Interviewer: How does a small helical binder grip a surface of strands and loops where greasy side chains lie among charged ones? Our target is a bacterial DUF4382 domain-containing protein.

Its sequence is: MKKTILALAAVFLLLPSGCSTKSSANFELYLTDAPAHNIQHVYVTIDAIYLRNEDRQTWTDNILTEPKTIDLIPLRGREERLAALELPPGTYSGLKLVISRVEIVTSERTFTITLNPPLTITIPCQFTVTGQTSVKMTLDFDAERSLLWNGMNYNFAPFIIVKNVVHSR

The starting minibinder is: MTKEQKELKQLLKFAIEDGGDPKGYVIDARFILFASKDIEEVRSVFEKILKNFPDKKEELIKLFNIFVEEFKNQ

Predicted structure:
Amino acid sequence: MKKTILALAAVFLLLPSGCSTKSSANFELYLTDAPAHNIQHVYVTIDAIYLRNEDRQTWTDNILTEPKTIDLIPLRGREERLAALELPPGTYSGLKLVISRVEIVTSERTFTITLNPPLTITIPCQFTVTGQTSVKMTLDFDAERSLLWNGMNYNFAPFIIVKNVVHSR
Amino acid sequence: MTKEQKELKQLLKFAIEDGGDPKGYVIDARFILFASKDIEEVRSVFEKILKNFPDKKEELIKLFNIFVEEFKNQ
């Protein structure tokens, strides 16, 4: 049985020593973004991520060890890993993201949106973890579509899709 | 059943079971609307979500109508 956790990350694919690395992680969550115009940075603070275990009909504990602030703009054409963990084998049917803050930097100004209470986005998805497989899920967080200009300020309505789910042995 | 129809059905299930913040479920319906391009199917699921949040009805309808107009104008 071959475990290639570093081969699943873009950085590891450039490293020669990946075959000797072992990992207990069987699920990895990555984030990417679509193209945006006239915006220099979009910082999003994610407080929590939960997965729906369909067999147990429960949400997992928060899979983040701490809140993460991510700039969506440099992710165009790239991926950043949000989480890697061992999940119980089973069928999973959803993902929750809890977002508390957005900071938008343009050439003219910075806009800050604090979400109180934090905004929970629930994304239907489908994947299966077995004792023999691992899963890589990639979310596409479309920064430009997530921001709605009203003539004075931005409103934030996250536009997030499951870009792909890859099952591997 | 299409992928989008399955996603709408699952979204409705989560909205009924979890109860949480109904604004998030309307935002979730937005990206399914853009993928499915079927306004009336998404509206029917949205209306079922509203039944679970009667005290938020006006707010949620206003938000959903903004997304429908956005979709029509793209």

Designer: It has to cover the nonpolar patches while giving buried polar groups partners. All structures and outcomes here are computed, not measured.

Interviewer: Mutations are always in the binder. What about K23R, where the helix 2 lysine grazes target L119?

Designer: The prediction is essentially unchanged, so the parent sequence stays. Arginine rests on L119 and hydrogen-bonds to the target backbone at P117 and P118, but lost contacts at binder I27 and D28 may offset that.

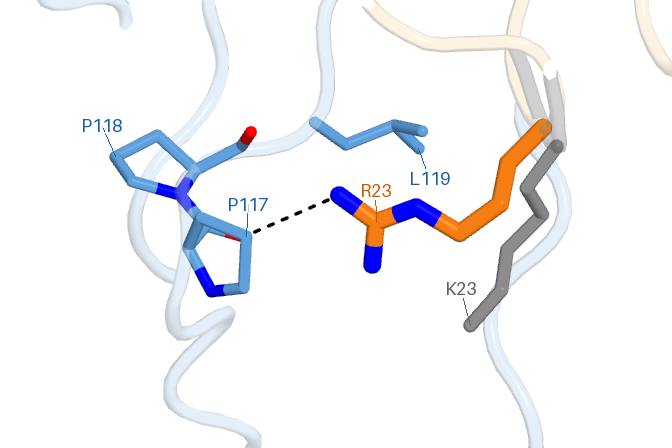
K23R near target P117, P118 and L119, with the old side chain gray, the new orange and target residues blue. Only one of the repeated predictions is pictured each time, with dashes for its possible hydrogen bonds; the text goes by what most predictions agree on, which may be fewer bonds.

Interviewer: And Q10N/F14Y in helix 1? Q10 touches target P124, while F14 nestles among R52, W59, G94 and T122.

Designer: That is a large predicted loss. The shorter asparagine leaves P124, and tyrosine trades the G94 contact for a hydrogen bond to S93. Either could be responsible.

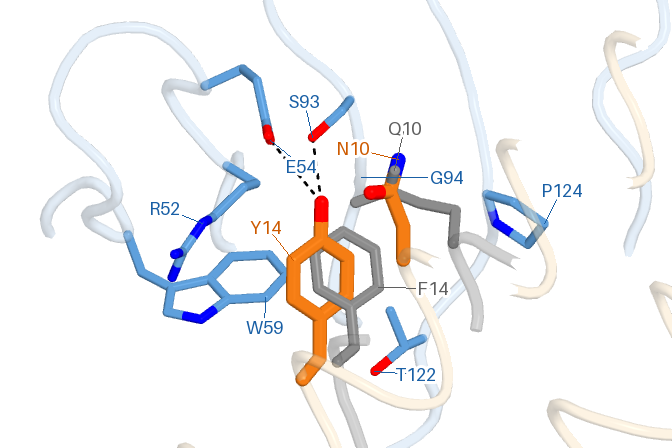
Q10N/F14Y with target R52, W59, S93, G94 and P124.

Interviewer: A29L changes a helix 2 residue with no lasting target contact.

Designer: It brings a predicted gain and joins the parent sequence. Leucine makes no lasting contact either, so the interface doesn't explain it. It may steady the binder's own fold.

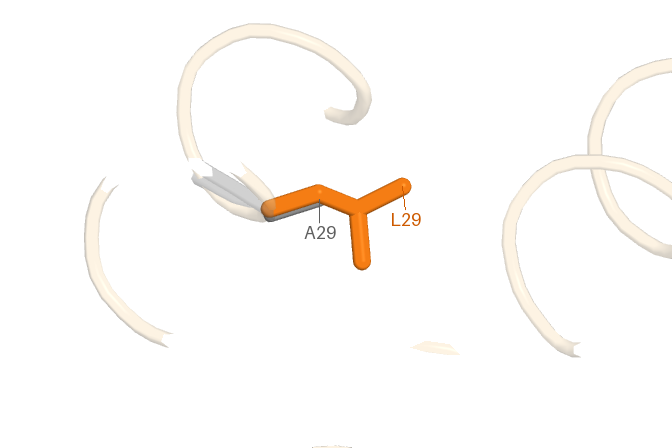
A29L, with the old binder laid onto the new pose and no target residue close enough to draw.

Interviewer: What does F14Y do alone, in that niche by target W59 and G94?

Designer: It causes a large predicted loss by itself. Tyrosine hydrogen-bonds to S93's side chain and backbone, but again leaves G94. The niche probably fits phenylalanine too closely to take an added hydroxyl.

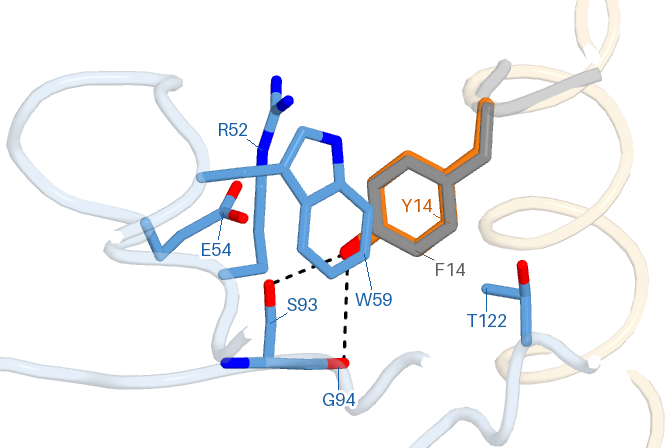
F14Y among target R52, W59, S93, G94 and T122.

Interviewer: E7Q/E17Q neutralizes two acids in helix 1. E7 lies against target P124, and E17 forms a salt bridge with R52.

Designer: The pair yields a predicted gain, and both carry forward. Q7 stays on P124, while Q17 hydrogen-bonds to R52 and Q57. Binder L11 also reaches P124, and F14 reaches S93. Neutral amides may let this helix settle closer, though neither mutation can claim the credit alone.

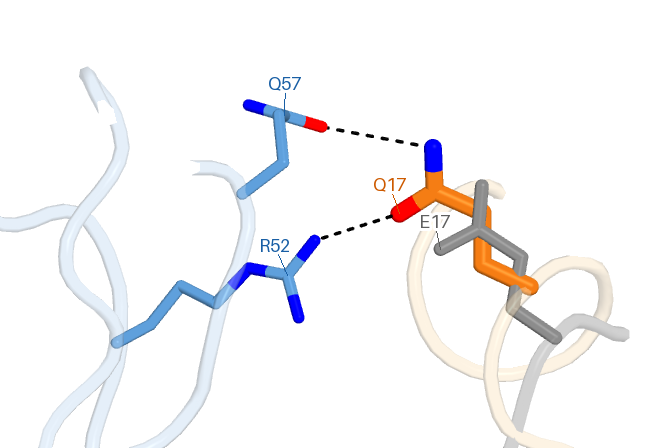
E17Q beside target R52 and Q57.

Interviewer: Take F14I/D18V. F14 fills its niche, and D18 pairs with target R52 and K96 while hydrogen-bonding to W59.

Designer: The predicted loss is large, with no reliable placement of the binder. Removing a flat ring and a charged anchor together plausibly undermines helix 1's hold.

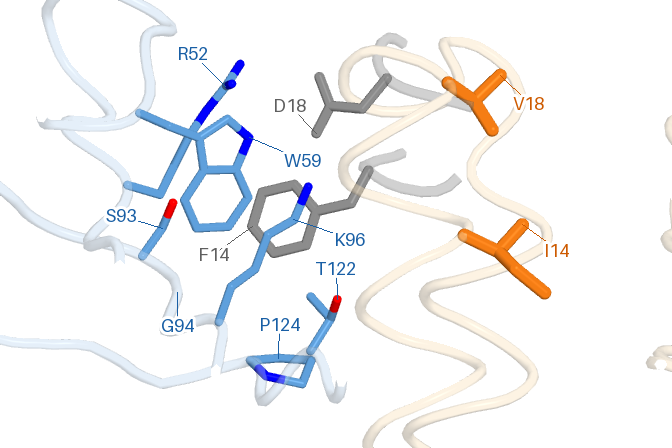
F14I/D18V laid onto the earlier design's pose, near target R52, W59, G94 and K96.

Interviewer: In helix 2, F34 leans on target R145 and F159. How does F34M fare?

Designer: It comes out as a predicted loss. Methionine keeps F159 but gives up R145, suggesting that a broad ring covers the arginine better than a flexible chain does.

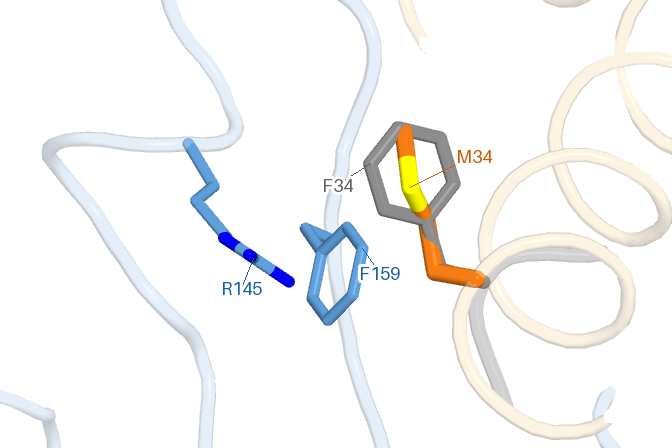
F34M with target R145 and F159.

Interviewer: And R30L/F67Y? R30 hydrogen-bonds to the target backbone at R145 and A157, and F67, in helix 4, touches A157.

Designer: A large predicted loss follows. Tyrosine still touches A157, but leucine makes no stable contact, and binder F34 slips off R145. Losing the backbone bonds is a likely cause, though the tyrosine may contribute.

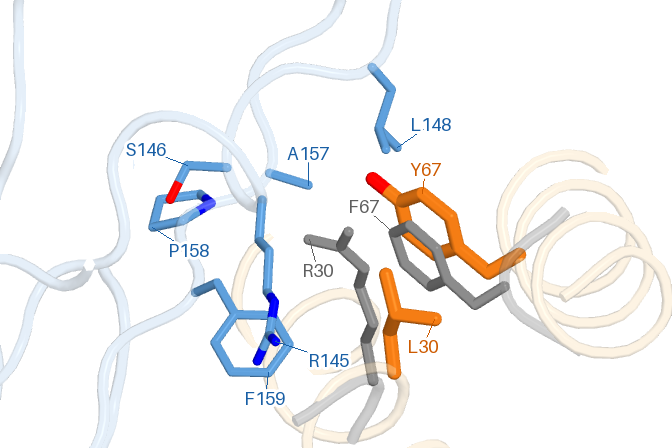
R30L/F67Y near target R145, A157 and F159.

Interviewer: F34M/F67W alters the ring on target R145 and F159 along with the ring on A157.

Designer: This mutant is predicted to be about level, so the parent sequence stands. Methionine again lacks R145, while tryptophan reaches L148 as well as A157. Since F34M alone is a predicted loss, the larger ring seems to compensate.

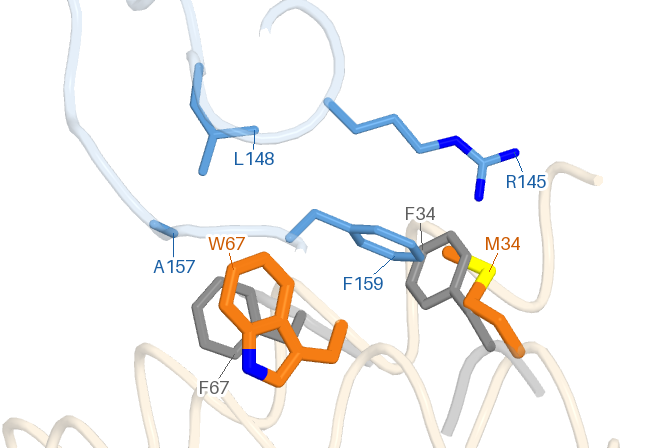
F34M/F67W with target R145, L148, A157 and F159.

Interviewer: What about D28T? This helix 2 aspartate touches target I121 and T122 and hydrogen-bonds to the T122 backbone.

Designer: Here there is a predicted gain, and it enters the parent sequence. Threonine keeps the backbone bond. Binder R30 adds a contact with F159, F31 adds I160, and Q7 bonds to the P124 backbone. A neutral hydroxyl is probably cheaper to bury against this strand than a carboxylate.

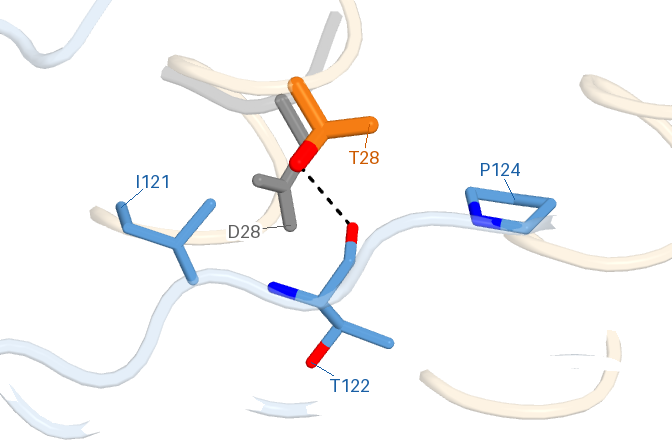
D28T beside target I121, T122 and P124.

Interviewer: Consider G24K/R30K. G24 skims target L119, T120 and I121, while R30 makes its backbone bonds and touches F159.

Designer: It gives a large predicted loss, and no trustworthy bound arrangement emerges. Lysine may not fit where glycine sat, or may fail to reproduce arginine's spread of hydrogen bonds. The effects can't be separated.

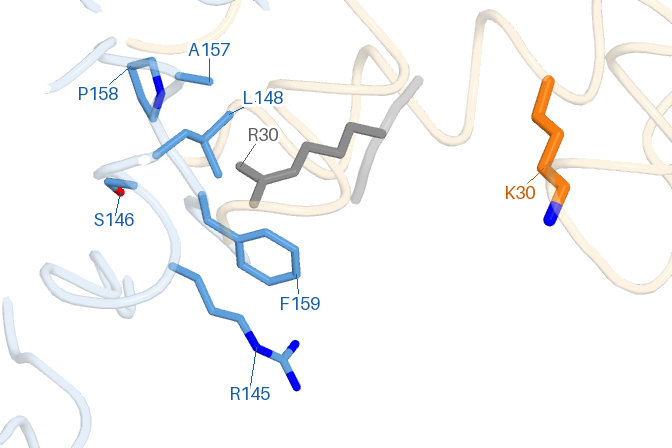
R30K laid onto the earlier design's pose, near target R145, A157 and F159.

Interviewer: How does K23R do in this parent sequence, where the lysine rests on target L119?

Designer: Again the prediction hardly moves. The backbone bonds to P117 and P118 reappear, but binder Q7 loses its hydrogen bond and I27 leaves A157. Extra bonds at the rim seem to buy little.

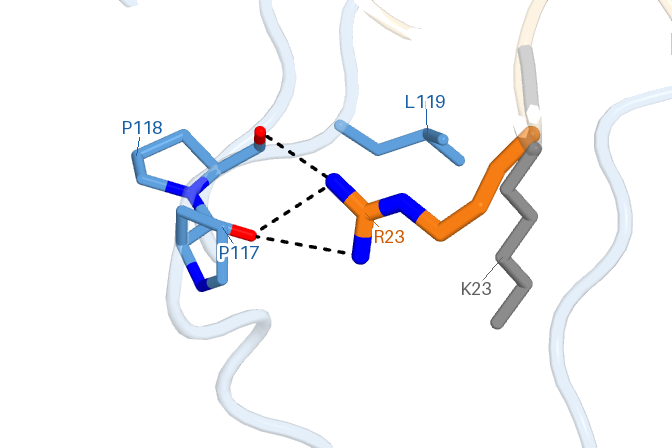
K23R with target P117, P118 and L119.

Interviewer: K13L/K23L replaces both a salt bridge to target E54 and that L119 contact.

Designer: There is no clear predicted gain or loss, and neither is kept. Binder L13 has no lasting partner, and L23 only brushes L119. Both lysines appear dispensable, perhaps because water already competes for exposed charges.

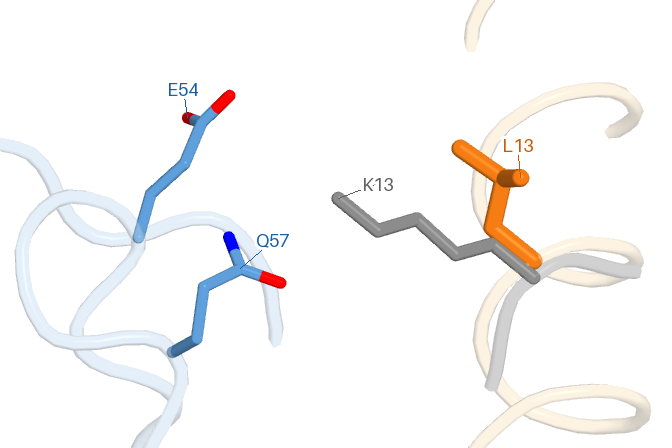
K13L near target E54 and Q57.

Interviewer: And F14R/Y25A? F14 occupies its niche, and Y25, in helix 2, lies against target T122.

Designer: The result is a large predicted loss. The binder shifts, alanine loses T122, and R14 hydrogen-bonds to Q57 while sitting near the positive R52. Repulsion and lost packing could both matter.

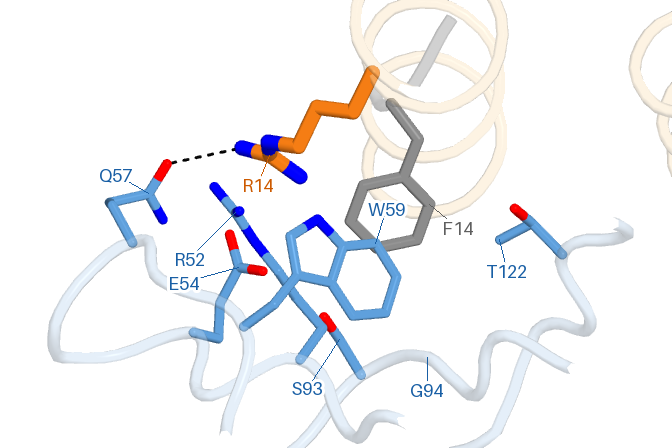
F14R near target R52, Q57, W59 and T122.

Interviewer: F14H puts a different ring against target R52, W59, S93, G94 and T122.

Designer: That is a predicted loss, though milder than with tyrosine. Histidine retains only W59 and T122. Smaller and more polar, it probably fills the niche less well.

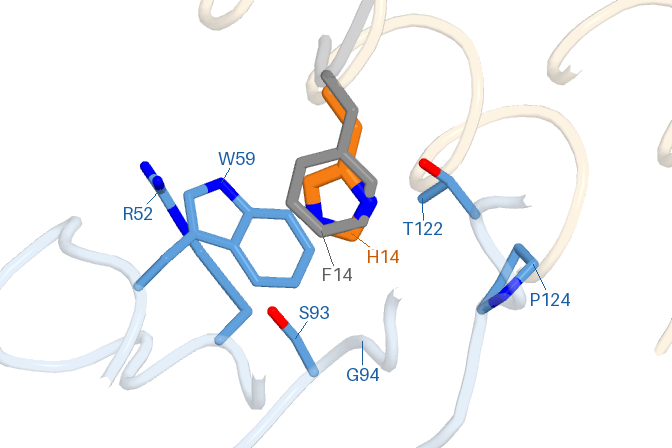
F14H among target R52, W59, S93, G94 and T122.

Interviewer: What about Q10K, at the glutamine on target P124?

Designer: The predicted outcome is much the same, so glutamine stays. Lysine keeps P124, touches S93, and hydrogen-bonds to Q126 and the C125 backbone. Binder Q7 loses its backbone bond, which may cancel the benefit.

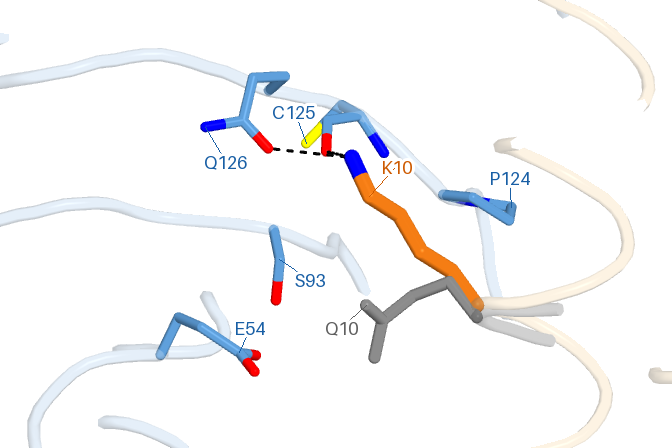
Q10K with target S93, P124, C125 and Q126.

Interviewer: Which design comes out best overall?

Designer: The one carrying E7Q/E17Q/D28T/A29L, a large predicted gain over the start, with a confidently modelled interface.

Its sequence is: MTKEQKQLKQLLKFAIQDGGDPKGYVITLRFILFASKDIEEVRSVFEKILKNFPDKKEELIKLFNIFVEEFKNQ

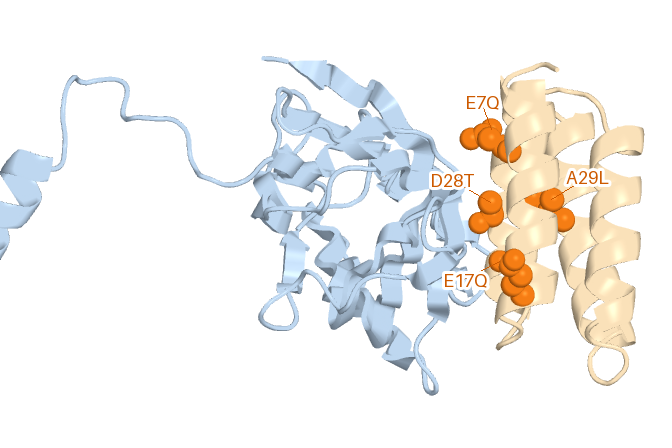
The final complex, with the target pale blue, the binder pale orange and the changed side chains as orange spheres.

Interviewer: So what does this target want from a binder?

Designer: The predictions favor phenylalanine at binder position 14, beside target W59 and G94, and over methionine at 34, against R145 and F159. They favor arginine at 30 for the target's backbone, a small neutral hydrogen-bonder at 28, glutamines at 7 and 17 taken together, and leucine at 29. Binder D18 pairs with target K96, while I27 and F31 cover the greasy surface around P158 and F159, although their individual importance is untested.

Binder positions 13 and 23 look tolerant, and 10 accepts lysine. The predictions argue against altering the ring at 14, and against the paired changes that remove D18 or R30 or crowd G24. Extra hydrogen bonds at the rim bring no predicted gain on their own.